# An antibody Fv against the Archangiaceae head-to-tail stopper

A threonine in one strand of the target, the head-to-tail stopper from Archangiaceae, hydrogen-bonds to a stretch of backbone in the starting antibody's CDR-L3. Every structure and outcome described here comes from computational prediction rather than measurement.

Target: MSSIIAEDMRQTLYIAKSTGPDFRGTETYGPAGPAPCRCEPSGRMVRAADGRQVVAEFFILTTAKVTVDDIVWPPGEDHTKVGASRKPLKAAPIVDLETGQVDHYEVSL

Starting design: VH: QVQLVQSGAEVKKPGASVKVSCKAFGYTFTDYTMHWVRQAPGQGLEWVGWINPEYGIKNYAQKFQGRVTMTRDTSISTAYMELSRLRSDDTAVYYCARNTYSGLGLDIWGQGTMVTVSS VL: DIQMTQSPSSVSASVGDRVTIACRASESVSKELNWYQQRPGKAPQLLIYAASNLASGVPSRFSGSGSGTDFTLTINSLQPEDFATYYCQQEYFAETTFGGGTKLEIK

The predicted pose of the binder on its target:
Amino acid sequence: MSSIIAEDMRQTLYIAKSTGPDFRGTETYGPAGPAPCRCEPSGRMVRAADGRQVVAEFFILTTAKVTVDDIVWPPGEDHTKVGASRKPLKAAPIVDLETGQVDHYEVSL
Amino acid sequence: QVQLVQSGAEVKKPGASVKVSCKAFGYTFTDYTMHWVRQAPGQGLEWVGWINPEYGIKNYAQKFQGRVTMTRDTSISTAYMELSRLRSDDTAVYYCARNTYSGLGLDIWGQGTMVTVSS
Amino acid sequence: DIQMTQSPSSVSASVGDRVTIACRASESVSKELNWYQQRPGKAPQLLIYAASNLASGVPSRFSGSGSGTDFTLTINSLQPEDFATYYCQQEYFAETTFGGGTKLEIK
């Protein structure tokens, strides 16, 4: 059985996973890959991974694992361009209480 | 150099299952999402689903939910599509196809696997 | 589910002609629309991605345009090797879908 909320994920999120810094310290990423998502405009204050309080532009549910080190493109963004990407402010696993396994991820951009 | 090689043609009876393999060559298998697309004789292209080989995340067309299972074995760079409870209208060529680096479009296709379902 | 409608379903044209093929989505797909060429007996080949970008190695006589729901593929100065079926595909929605195809016949 897929995620309990996967049927609500009609849109496509693109994710490029962090592959760590290069020799100059610049973060590098793998290729962009699709994931199903539900993406909603947000206006919520969130605590970013660095501790800052920031107003999120988007709130996203997805079945793909996302970390704050990755980059993502909201639905409809040009994912051939790194400059159109967003670095997640927050990414949290949501666990299915019956299985104990991660059901989906909540991502604030 | 970069290529996808699929398993050979299959003839099945209604009610059976088929498992088609797709082996990747010349690139890092786990970096690219793999799609499965089928084409019935004389018909158009129909998307079946995709699998992310790194994490095994899958997305299936609603039409195939409950009958299709996509898996992979990263140690041999091979993706699999299994379709169960076959019926005659599942007769088609089944393609695996890789996303481009940017995730837009399918730039490398396997040669196709003919699956024939007949009584 | 999103419907992708191609028109015409077939077209007959002469070498040197300009041919335009349309693809309409039932809901907006932004610019996330690709075009494929399939010659008889062969796997499809990517022609255009993201509505208007030529894939590597595709001749410049091919072009794509559109956004939202209405997209076109144009072939300028048709060549004999362009005899094929052409498919659009949207990638905006998680359930990606292909159009029904347009068969291009020479003559």

Numbering is sequential along each chain. Antibody residues are marked VH or VL, and unmarked residues belong to the target. Each trial is compared with its parent, the best design so far.

## CDR-L3 beside Arg10 and Thr12

Trial 1 makes VL A94E. The alanine rests against Arg10 and Pro36, while its backbone hydrogen-bonds to Arg10 and Thr12. Predicted affinity decreases sharply, and the variant cannot be placed reliably on the target. Despite the nearby arginine, the site probably lacks room for a long, charged side chain.

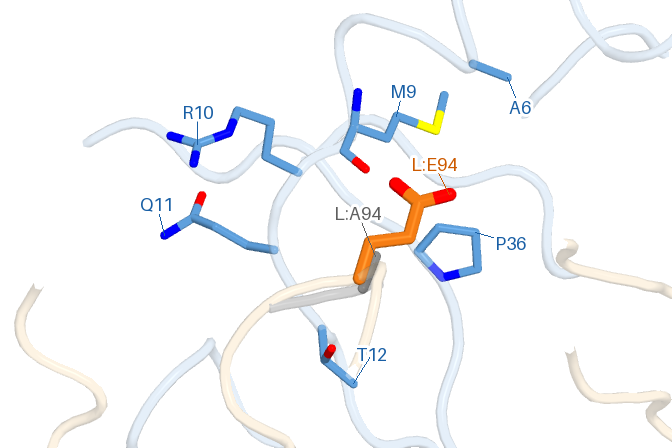
VL A94E overlaid on the parent's pose, with the old side chain gray, the new one orange, and target residues including Arg10, Thr12 and Pro36 blue. The close-ups each come from a single predicted structure, whose polar contacts are dashed; some don't hold up in repeat predictions, and the text doesn't count them.

In trial 2, VL F93N replaces a phenylalanine that lies against Arg10 and bonds to Thr12 through its backbone. The result is a large predicted loss, with no dependable model of the complex. Asparagine may be too short to cover Arg10, or may favor a different loop shape.

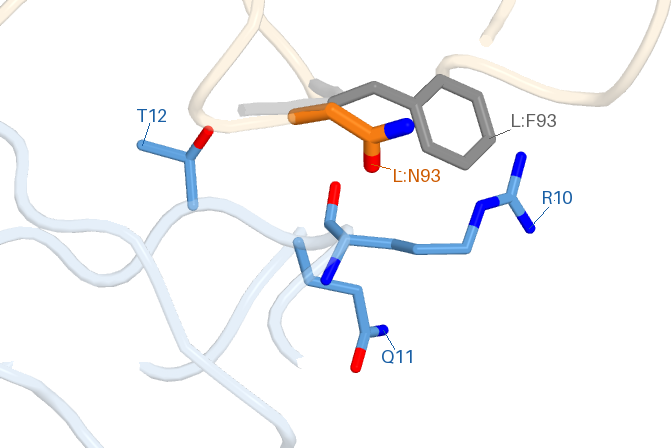
VL F93N overlaid on the parent's pose, beside Arg10, Gln11 and Thr12.

## CDR-H3 between Tyr14 and Pro31

Trial 3 tests VH G103L, at a glycine whose backbone hydrogen-bonds to Tyr14. The variant ranks far lower, and its binding position is uncertain. A leucine would plausibly crowd the spot where the loop approaches the target.

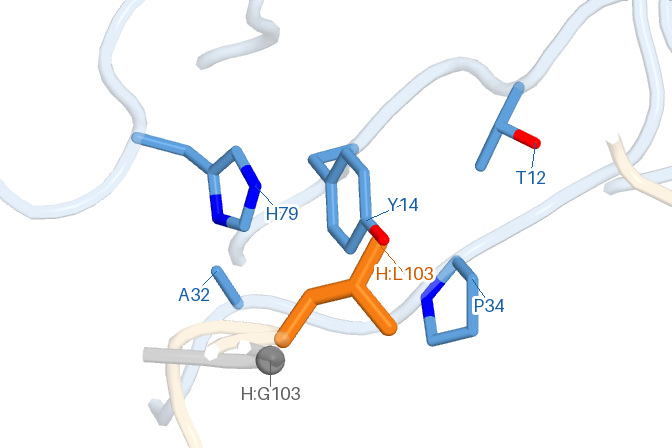
VH G103L overlaid on the parent's pose, near Tyr14, Ala32 and His79.

VH Y101V, in trial 4, removes a ring that covers Gly30 and Pro31. The tyrosine also bonds to the target's main chain, at Tyr29 through its hydroxyl and at Ala32 through its backbone. The substitution is predicted to impair binding severely, and no convincing complex emerges. Short, branched valine probably cannot replace the flat packing surface.

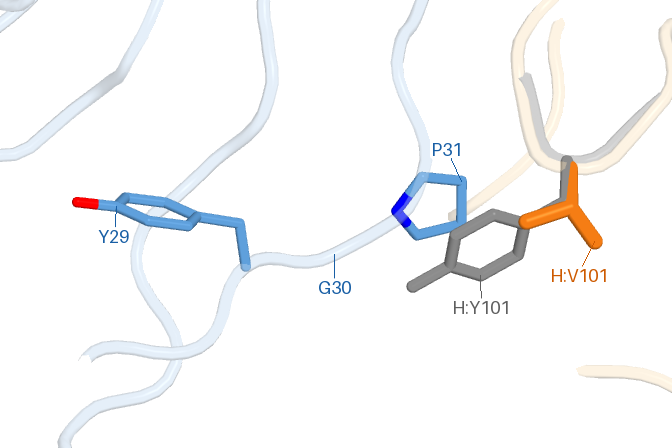
VH Y101V with Tyr29, Gly30 and Pro31.

Trial 5, VH G103P, returns to the glycine bonded to Tyr14. It underperforms badly in silico, without a well-defined binding mode. Proline adds bulk, removes the amide hydrogen and restricts the backbone, any of which could disrupt this loop.

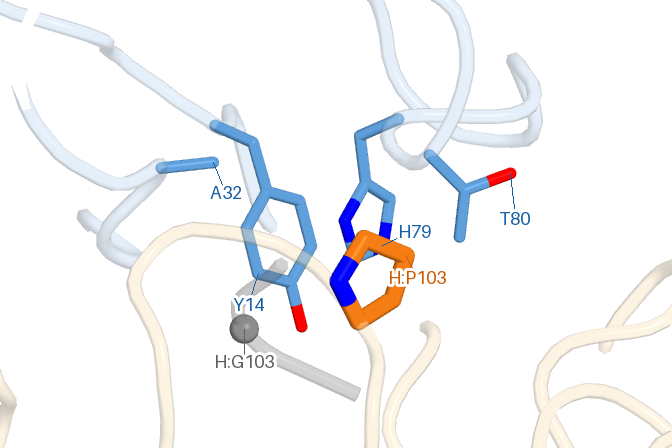
VH G103P overlaid on the parent's pose, near Tyr14, Ala32 and His79.

## CDR-L3 near Tyr14 and CDR-H1 at Pro31

Trial 6 introduces VL E91R, where the glutamate's backbone bonds to Thr12. Predicted affinity decreases steeply. The model is too uncertain to show contacts, but arginine's length or positive charge may be hard to accommodate here.

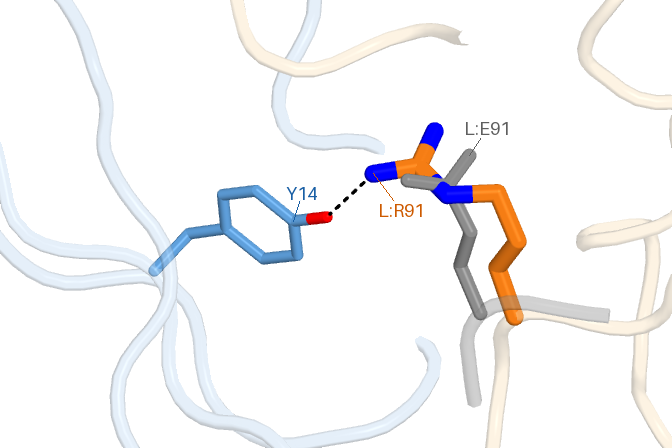
VL E91R beside Tyr14.

In trial 7, VH D31L replaces a CDR-H1 aspartate that leans on Pro31. A large predicted loss follows, with no trustworthy placement on the target. The parent's contacts do not explain this, since leucine could in principle pack against proline.

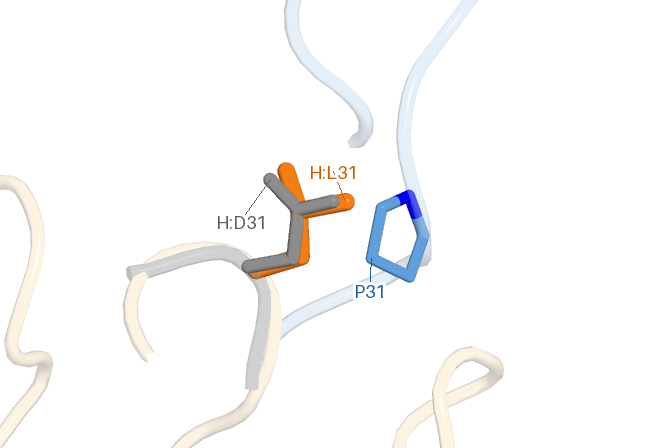
VH D31L overlaid on the parent's pose, next to Pro31.

Trial 8, still built on the starting design, makes VL E91Q at the glutamate whose backbone meets Thr12. Predicted affinity increases greatly, and the variant becomes the parent. Glutamine keeps the Thr12 bond and hydrogen-bonds to Tyr14 through both side chain and backbone, while VH Gly103 loses its own bond to Tyr14. Given the result with arginine, the position appears to suit a neutral amide, which can donate and accept hydrogen bonds without burying a charge.

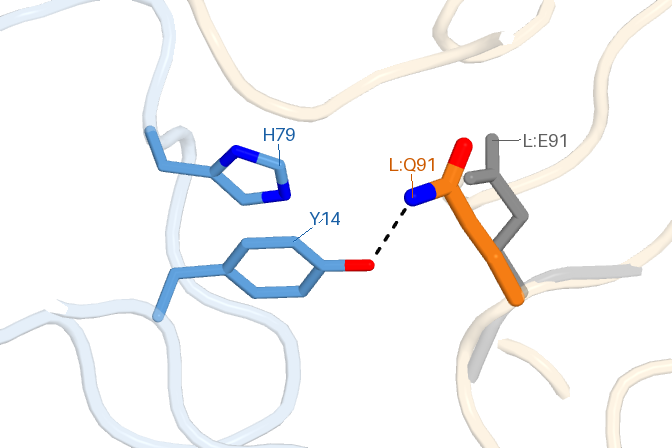
VL E91Q with Tyr14 and His79.

## CDR-H2 and CDR-L1 against the target's loops

Trial 9 combines VH I57L + VL S30Y. In the parent, the isoleucine only grazes Thr63, and the serine scarcely reaches Gly76. The pair ranks higher and is carried forward. VH Leu57 now packs against Thr63 and Ala64, and VL Tyr30 against Gly76. Elsewhere, VH Asn59 settles against Pro36 and VL Tyr92 against Gln11. Fuller packing is the likely reason, though neither substitution can be credited alone.

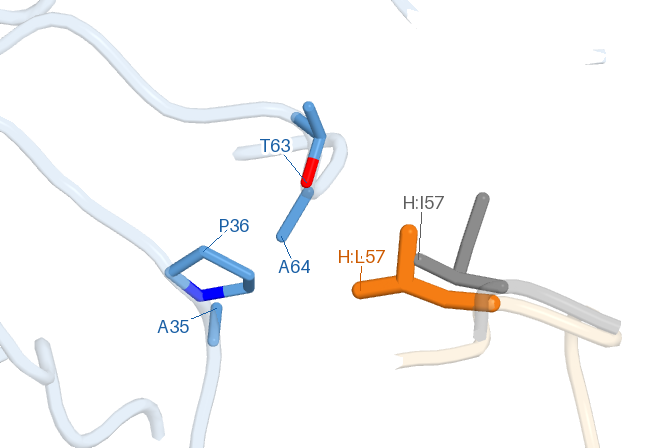
VH I57L with Ala35, Pro36, Thr63 and Ala64.

## CDR-H3 at His79

Trial 10 makes VH L104S, at a leucine in contact with His79. The substitution is predicted to improve binding and joins the parent. Serine hydrogen-bonds to His79, and VL Glu32 now also bonds to and packs against that histidine. VL Glu32 gives up its bond to the Gly76 backbone, and VL Gln91 loses its backbone bond to Tyr14. The imidazole ring seems better served by polar partners than by a hydrophobic neighbor.

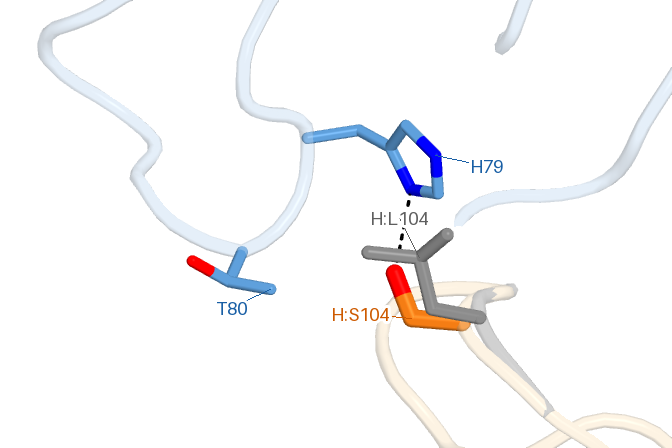
VH L104S beside His79 and Thr80.

In trial 11, VH G103Q changes a glycine that now only brushes Tyr14, Ala32 and His79. The variant ranks far lower and has no reliable bound structure. Light contact need not mean spare room: the loop may depend on glycine's small size or unusual backbone angles.

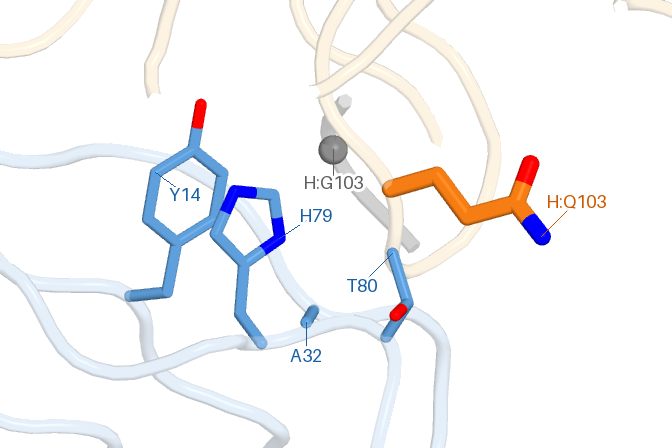
VH G103Q among Tyr14, Ala32, His79 and Thr80.

## Contacts at Lys17 and Tyr14

Trial 12, VH Y55F, removes the hydroxyl from a CDR-H2 tyrosine that packs against and hydrogen-bonds to Lys17. Predicted affinity is essentially unchanged, so the parent stays. Phenylalanine retains the packing, suggesting that the hydrogen bond adds little, perhaps because water serves the lysine equally well.

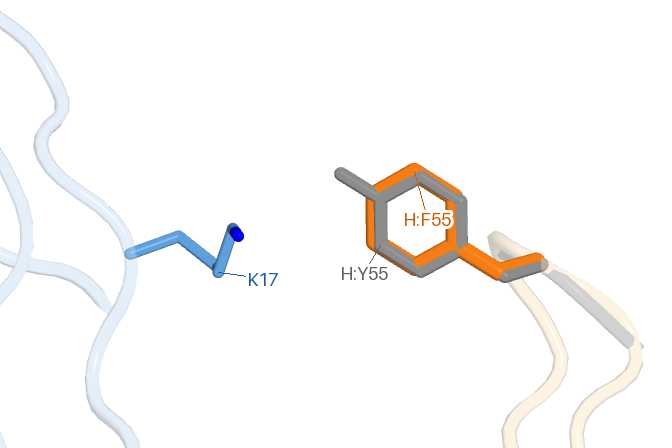
VH Y55F next to Lys17.

Trial 13 places VH G103N at the glycine skimming Tyr14, Ala32 and His79. The predicted loss is large, and the complex is poorly defined. Asparagine often tolerates glycine-like backbone angles, so this result, alongside leucine, proline and glutamine, suggests there is little space for a side chain.

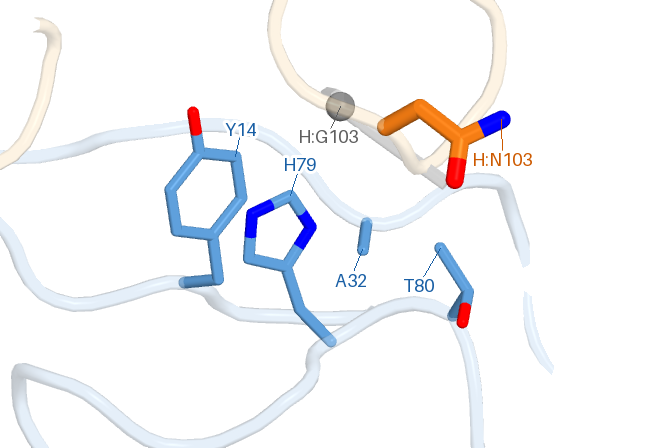
VH G103N among Tyr14, Ala32, His79 and Thr80.

## Aromatic rings at Lys17, Arg10 and Pro31

Trial 14 pairs VH Y55E + VL F93Q, replacing the rings that lie against Lys17 and Arg10, respectively. The variant performs about equally in silico and is not kept. VH Glu55 makes only glancing contact with Lys17 and Lys65. VL Gln93 retains the backbone bond to Thr12 but loses the Arg10 packing, and the salt bridge from VL Glu27 to Arg10 disappears. Neither ring appears essential in this parent, although the substitutions could offset each other. The contacts do not explain why asparagine at VL 93 fares so much worse in the starting design.

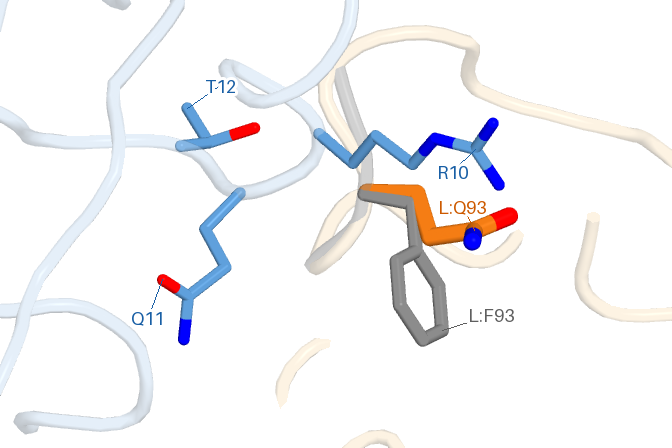
VL F93Q beside Arg10, Gln11 and Thr12.

Trial 15 makes VH Y101F, at the tyrosine that covers Gly30 and Pro31 and bonds to Tyr29 and Ala32. It ranks about level with the parent, which is retained. The Tyr29 bond is lost, while the packing and the backbone bond to Ala32 persist. Read alongside valine, this suggests that the ring matters more than its hydroxyl.

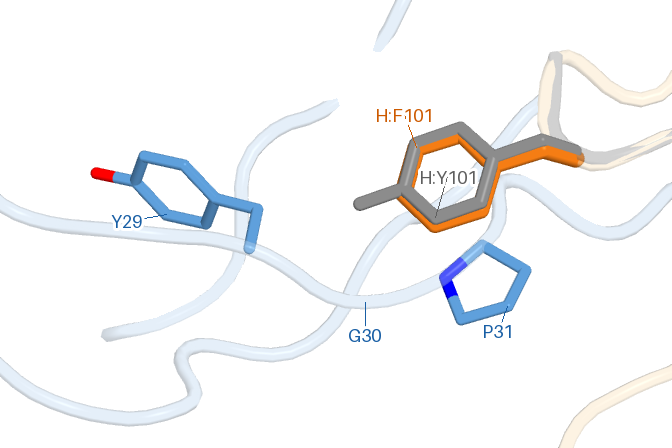
VH Y101F with Tyr29, Gly30 and Pro31.

## The whole interface

The best design carries VH I57L + VH L104S + VL S30Y + VL E91Q. It ranks far higher than the start, and its interface is predicted with confidence.

Final design: VH: QVQLVQSGAEVKKPGASVKVSCKAFGYTFTDYTMHWVRQAPGQGLEWVGWINPEYGLKNYAQKFQGRVTMTRDTSISTAYMELSRLRSDDTAVYYCARNTYSGSGLDIWGQGTMVTVSS VL: DIQMTQSPSSVSASVGDRVTIACRASESVYKELNWYQQRPGKAPQLLIYAASNLASGVPSRFSGSGSGTDFTLTINSLQPEDFATYYCQQQYFAETTFGGGTKLEIK

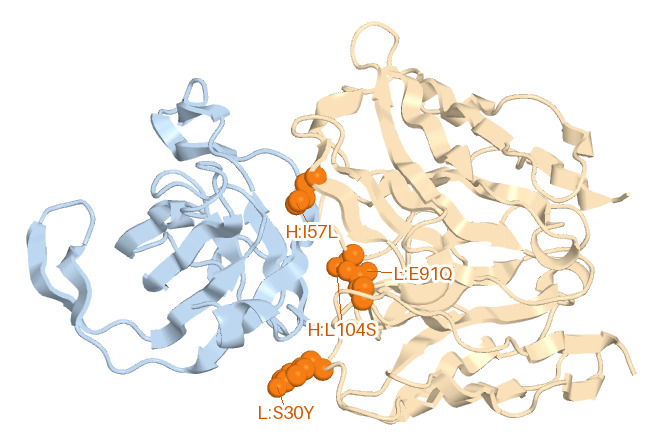
The final complex, with the target pale blue, the antibody pale orange, and side chains that differ from the start as orange spheres.

The predictions favor a binder that lays the backbone of VL 92 to 94 along Arg10 to Thr12, with a small residue such as alanine at VL 94. They favor a neutral amide at VL 91 for Tyr14, and a small polar side chain at VH 104 that joins VL Glu32 at His79. Packing comes from an aromatic ring at VH 101 over Gly30 and Pro31, from VH Trp50 (never varied) over Pro34 to Pro36, and from VH Leu57 and VL Tyr30, which are favored as a pair. The hydroxyls at VH 55 and VH 101 appear optional.

The predictions argue against replacing VH Gly103, and against charged residues at VL 91, glutamate at VL 94, asparagine at VL 93, valine at VH 101 and leucine at VH 31.